The binder covered a mostly helical surface of ornithine aminotransferase, where exposed aromatic side chains ran between a cluster of charges at one end and a proline at the other. It was an 81-residue minibinder that laid two helices across this patch.

Target sequence: MKMFIDKDSWGRFSINDLSERDLRLFYEALRIYAQANLGRIHPEDNVRIFGFSSEFFQALNEKKPSPGNVLPGACVID

Starting binder: SKEEEEERKKELEQDIMLLIDAIKFHQRKVKEMGEGEKKEKKRYEEAIDALKKVLSKLYKKTKYIPIDEDVLEKAEEILAQ

Backbone model:
């Protein structure tokens, strides 16, 4: 309920204070969108959507930052 | 819990299958493109490569979230290309 969007000094956006339920909602919405629009989605956006799915599974299986994904530009979901 | 584990298994399976479908769709589009579509073909080829890298990441998660063997084999077929 207290989700907010922030912009850093590099012009990059983060979505903050997501619950697991919020995160799962985004994941499911993107999956449904991709499923319904497979032939109509730009190739680059397919990469973004499935990239989000990969980050989703990473976040749910590790309750701490991944050792290989500590870059500031990585998906910041807490 | 067992219910949470089964849910994650199904989600991973569904994502892998959808991703395979997306990769195959892009591969078909590349086959349909002629000599005059060189730039668009390159966009699709780059997406295929990127999507296969995402599939490889999801495939590695199957070591921790075991999925149906049929789905695993299909992922391996794509990754072997």
């Amino acid at each position: 309920m207290k989700m907010f969007i922030d912009k850093d000094s590099w012009g990059r956006f983060s979505i903050n204070d997501l619950s697991e339920r919020d995160l799962r909602l985004f994941y499911e919405a993107l999956r449904i969108y991709a499923q319904a629009n497979l032939g109509r989605i730009h190739p680059e956006d397919n990469v973004r959507i499935f990239g989000f799915s990969s980050e989703f599974f990473q976040a749910l299986n590790e309750k701490k930052p991944s050792p290989g994904n500590v870059l500031p530009g990585a998906c910041v979901i807490d | 819990s067992k219910e949470e584990e089964e849910e994650r298994k199904k989600e991973l399976e569904q994502d892998i299958m959808l991703l395979i479908d997306a990769i195959k769709f892009h591969q078909r589009k590349v086959k349909e493109m002629g000599e005059g579509e060189k730039k668009e073909k390159k966009r699709y080829e780059e997406a295929i490569d990127a999507l296969k890298k995402v599939l490889s990441k999801l495939y590695k998660k199957t070591k921790y979230i075991p999925i149906d063997e049929d789905v695993l084999e299909k992922a391996e077929e794509i990754l072997a290309q």

All structures and effects on binding described here were computed rather than measured.

## Mutant 1: Y44L

With Y44L, predicted binding was about the same as for the starting design, the initial running best. Leucine rested against the target's P43 just as tyrosine had, suggesting that this spot on the binder's second helix did not need an aromatic ring.

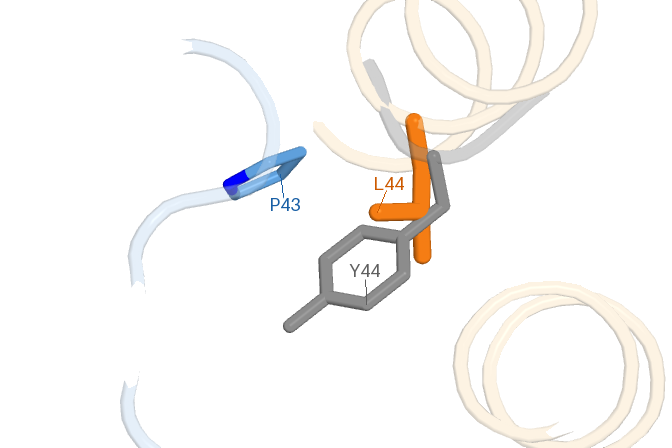
Y44L beside target P43, with the old side chain gray, the new one orange and target residues blue. Each close-up shows one of several predicted models, with close polar atoms joined by dashes; the description keeps to bonds found in a majority of the models.

## Mutant 2: K57R

The K57R binder was predicted to perform like the running best. Lysine had only grazed the target's S54, whereas arginine hydrogen-bonded to it and formed a salt bridge with neighboring E55. Polar contacts compete with water, which may explain why they brought no clear gain.

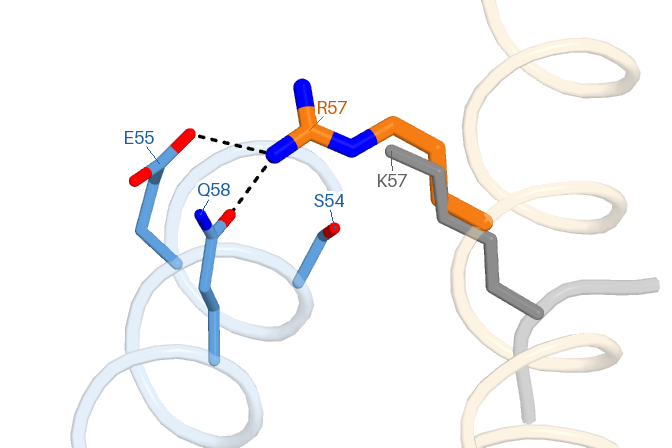
K57R with target S54, E55 and Q58.

## Mutant 3: L19Y, D21E, H26N

For L19Y, D21E and H26N together, the computed verdict was unfavorable. On the binder's first helix, L19 had packed against target F50, D21 had brushed target L38, and H26 had met target P43 and N46. The mutant could not be placed reliably on the target, so its contacts offer no explanation.

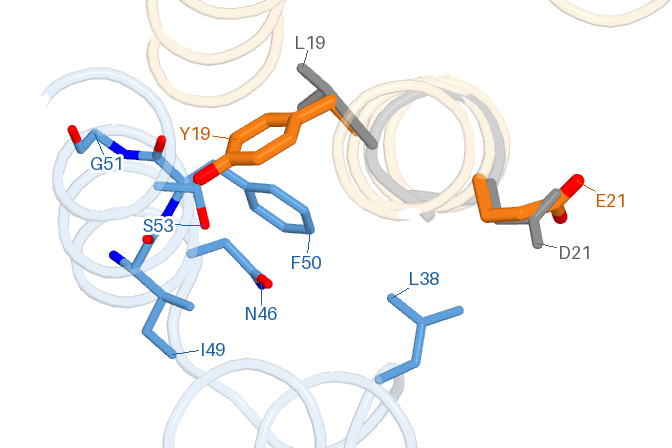
L19Y and D21E laid onto the earlier pose, near target L38, N46 and F50.

## Mutant 4: A22V

A22V greatly improved predicted binding and gave a new running best. Alanine, on the first helix, had touched only the target's F50, while valine also reached L38 and N46. Its branched side chain probably filled spare room beside the aromatic ring, outweighing contacts lost at the binder's L58 and I65.

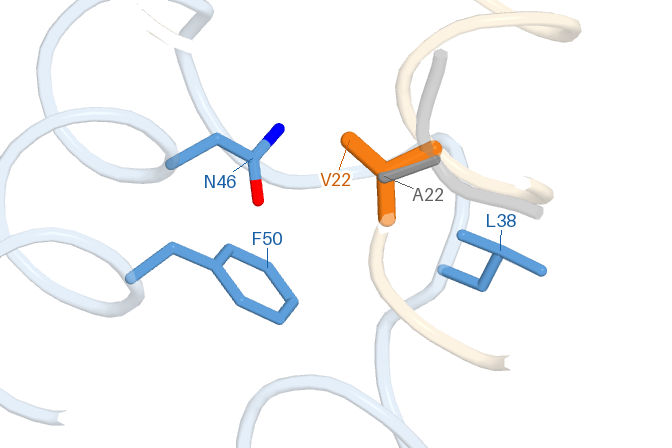
A22V among target L38, N46 and F50.

## Mutant 5: K61M

The K61M binder outperformed the running best in the prediction and replaced it. Lysine, on the second helix, had leaned on the target's Q58, and methionine added F57 and N61. Elsewhere, binder R8 gained a salt bridge to target E20 and packing against target L60. An uncharged side chain may be more comfortable than lysine beside the target's greasy F57.

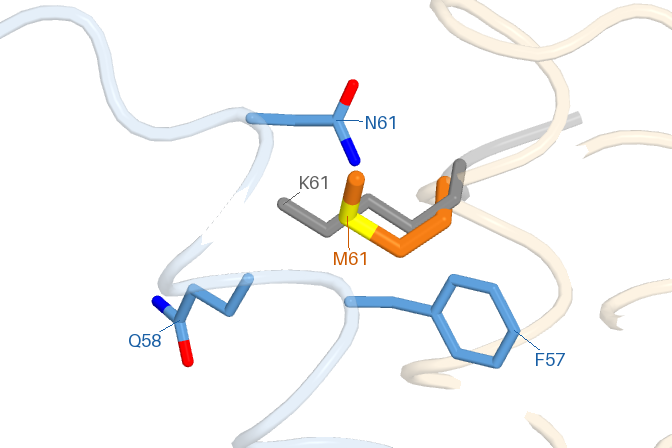
K61M with target F57, Q58 and N61.

## Mutant 6: L18F, L51I, M61E

The predicted verdict on L18F, L51I and M61E was strongly unfavorable. Phenylalanine kept leucine's contacts with target Q35 and F50 and added R31 and A34. Isoleucine held target F50 but lost N46 and V47, and glutamate gave up methionine's packing, scarcely reaching target N61. The binder also shifted and lost salt bridges to target R24 and E20. Extra bulk, altered branching or the new charge could each have contributed.

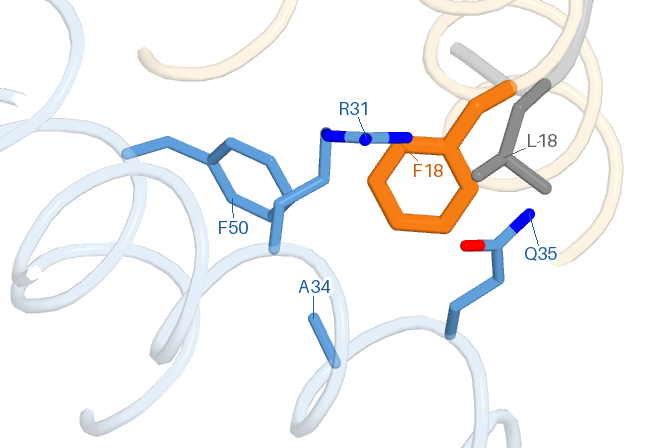
L18F near target R31, A34, Q35 and F50, with the old binder laid onto the new pose.

## Mutant 7: E7R, E11D, F25D

With E7R, E11D and F25D, modelled binding improved, and all three were carried forward. Both glutamates had paired with the target's R24 but sat near its negatively charged E28. Binder R7 now bridged to E28, although it lay against the like-charged R24. The shorter D11 kept its bridge to R24 and its packing on target Y27 and F57, without sitting close to E28.

Farther along the first helix, D25 largely lost phenylalanine's contact with target G39, whose backbone gained a hydrogen bond from binder K29. Better charge matching is a plausible reason for the gain, but none of these mutations was tested alone.

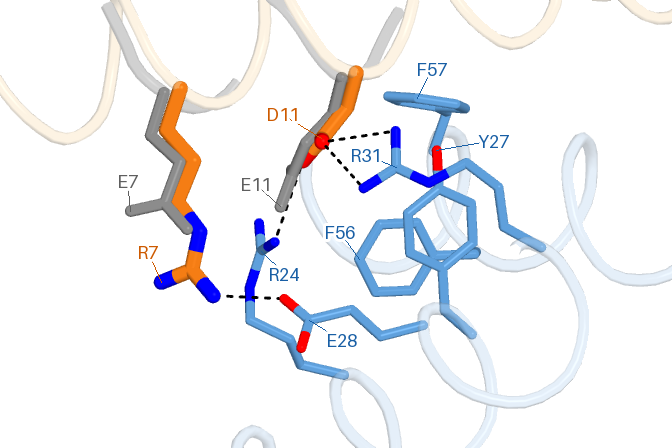
E11D and E7R near target R24, Y27, E28 and F57.

## Mutant 8: I65Q

The I65Q mutant was expected to bind about as well as the running best, which stayed in place. Isoleucine, in a binder loop, had lain against target F57, while glutamine found no lasting partner. That loop contact apparently mattered little.

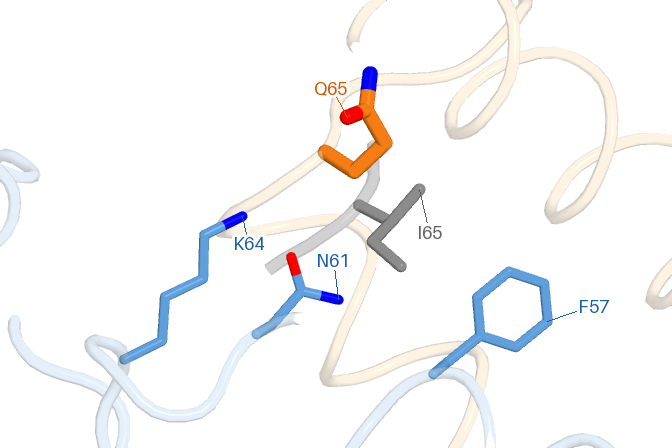
I65Q with target F57, N61 and K64.

## Mutant 9: M61H

For M61H, the computed verdict was neutral. Histidine stayed on the target's F57 but let go of Q58 and N61, suggesting that methionine's wider reach was dispensable.

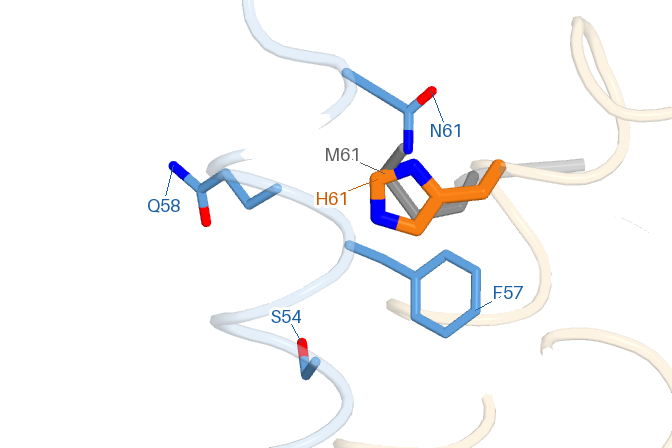
M61H near target F57, Q58 and N61.

## Mutant 10: H26L

H26L left predicted binding essentially unchanged. Histidine had packed against the target's P43 and hydrogen-bonded to its N46, whereas leucine merely skimmed P43. The hydrogen bond therefore seemed optional.

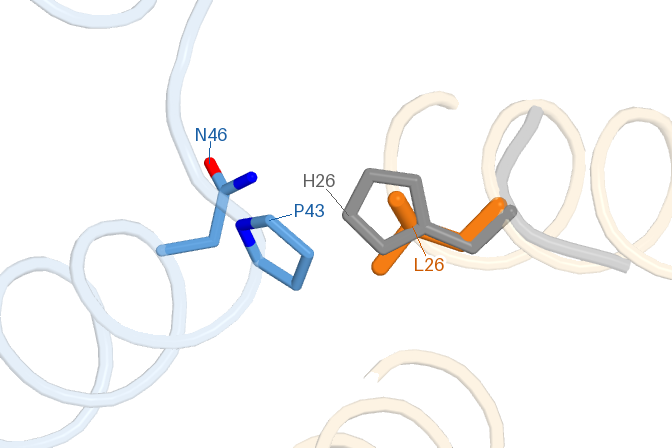
H26L beside target P43 and N46.

## Mutant 11: M61T

The M61T binder was modelled as roughly matching the running best. Threonine made only faint contact with target F57, giving up methionine's packing there and on Q58 and N61. The earlier gain from K61M may thus have owed more to removing lysine than to adding methionine.

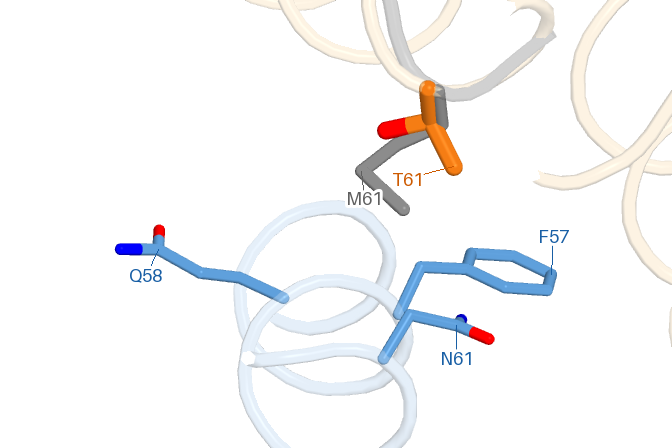
M61T with target F57, Q58 and N61.

## Mutant 12: L12F, L19G, M61G

The prediction for L12F, L19G and M61G was unfavorable. Phenylalanine preserved leucine's contact with target F57, but binder G19 hardly reached target F50, and G61 traded methionine's packing for a glancing touch on target E62. Glycine both strips away nonpolar surface and tends to destabilize helices, and either effect could have contributed.

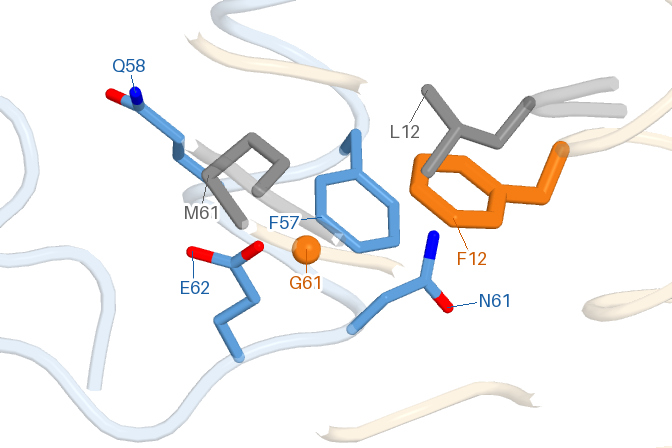
M61G and L12F near target F57, Q58, N61 and E62.

## Mutant 13: R7E, L12Q, L19Y

With R7E, L12Q and L19Y, predicted binding deteriorated sharply. Glutamate bridged to the target's R24 in place of arginine's bridge to E28, while glutamine and tyrosine kept the leucines' contacts with target F57 and F50, respectively. Binder D11 now sat near the like-charged target E28, and binder D15 lost its hydrogen bond to target S53. Poorer charge matching and more polar groups against the aromatic rings are possible causes that this mutant cannot separate.

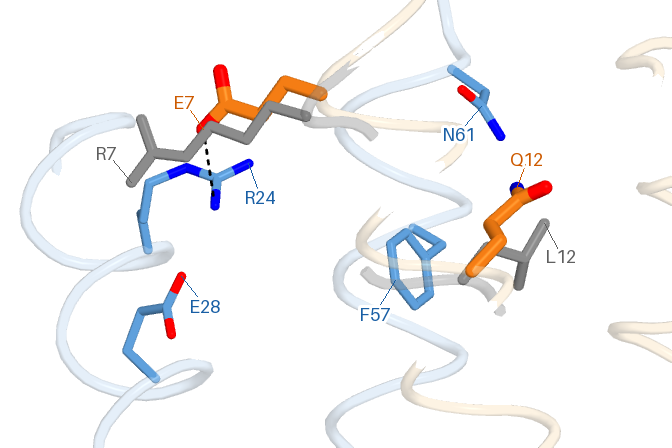
R7E and L12Q with target R24, E28, F57 and N61.

## Mutant 14: R43K

The R43K binder performed like the running best in the prediction. Arginine had rested on the target's P43 and formed a salt bridge with its E44, while lysine only brushed P43. This charge pair at the edge of the site appeared to add little.

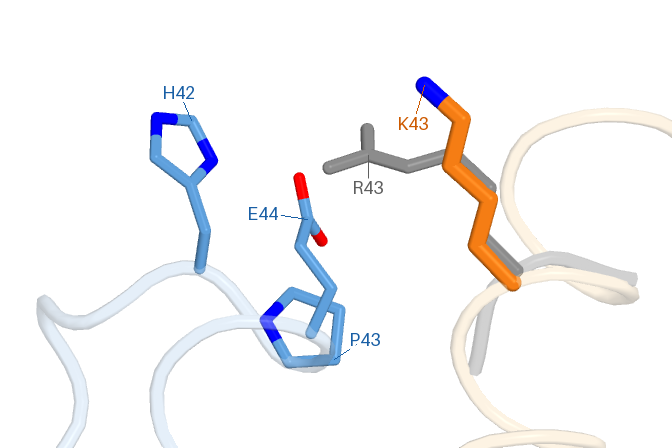
R43K beside target H42, P43 and E44.

## Mutant 15: D11Y, R43V, Y44W

For D11Y, R43V and Y44W, the modelled verdict was unfavorable. Tyrosine spread over the target's R24, Y27, E28, F56 and F57 and made hydrogen bonds, but aspartate's bridge to R24 vanished, as did binder R7's bridge to E28. Valine touched target E44 without arginine's charge pairing, and tryptophan stayed on target P43. The added packing may not have repaid the lost salt bridges.

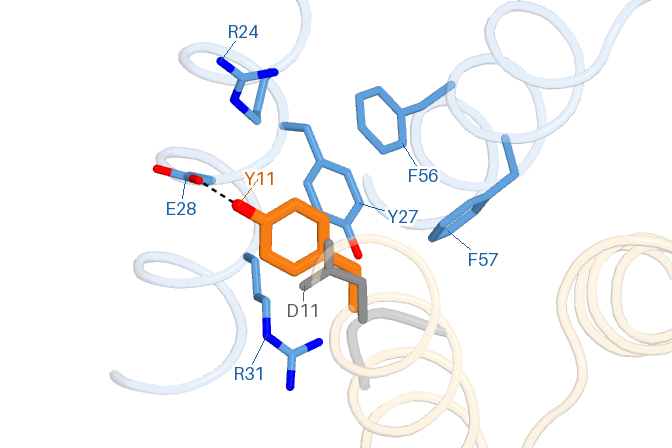
D11Y among target R24, Y27, E28, F56 and F57.

## Mutant 16: V54D, L58N, I65Y

With V54D, L58N and I65Y, computed binding stayed about level, and the running best was retained. Aspartate exchanged valine's packing on target F50 for a hydrogen bond to the backbone of target G51. Asparagine kept target F57 but lost S54, and tyrosine left F57 to pack against and hydrogen-bond with target N61. New polar contacts may have offset the lost nonpolar ones.

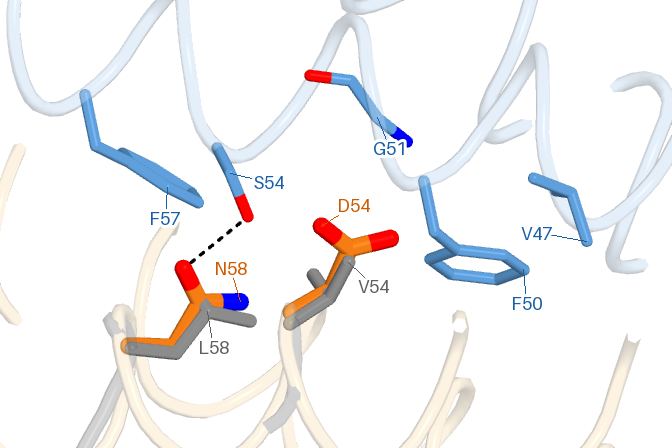
V54D and L58N near target F50, G51, S54 and F57, with the old binder laid onto the new pose.

## What this target wants

The best design overall was mutant 7, which carried E7R, E11D, A22V, F25D and K61M. Its interface was modelled with confidence, and its predicted binding was far better than that of the start.

Final binder: SKEEEERRKKDLEQDIMLLIDVIKDHQRKVKEMGEGEKKEKKRYEEAIDALKKVLSKLYKMTKYIPIDEDVLEKAEEILAQ

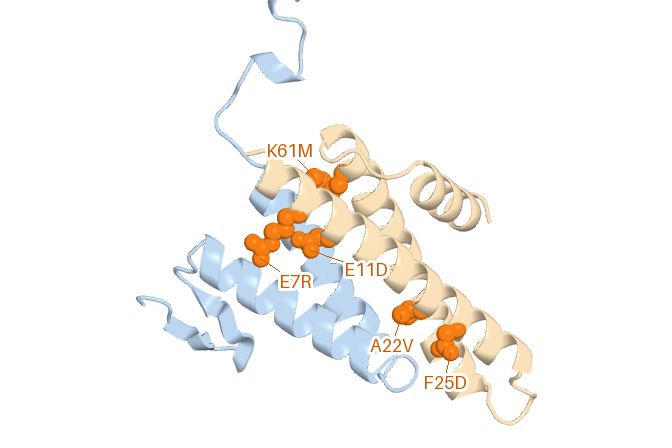
The final complex, with the target pale blue, the binder pale orange and side chains that differ from the start as orange spheres.

The predictions favored nonpolar packing around the target's F50, supplied by binder L18, L19, V22 and L51. Valine in place of alanine at position 22 was the clearest single gain, while the case for the leucines rests on combined mutations. Beside target F57, the best design kept binder L12, and position 61 did well uncharged, with methionine, histidine and threonine about equal.

At the charged end, the favored combination paired binder R7 with target E28 and binder D11 with target R24. Binder Q14 hydrogen-bonded to target R31, and binder D15 to target Y27 and S53, though neither was varied. Binder positions 26, 43, 44, 57 and 65 each tolerated a single substitution.

The predictions argued against combinations that put tyrosine or glycine at binder position 19, enlarged position 18 while reshaping 51 and making 61 acidic, or gave up the salt bridges at positions 7 and 11.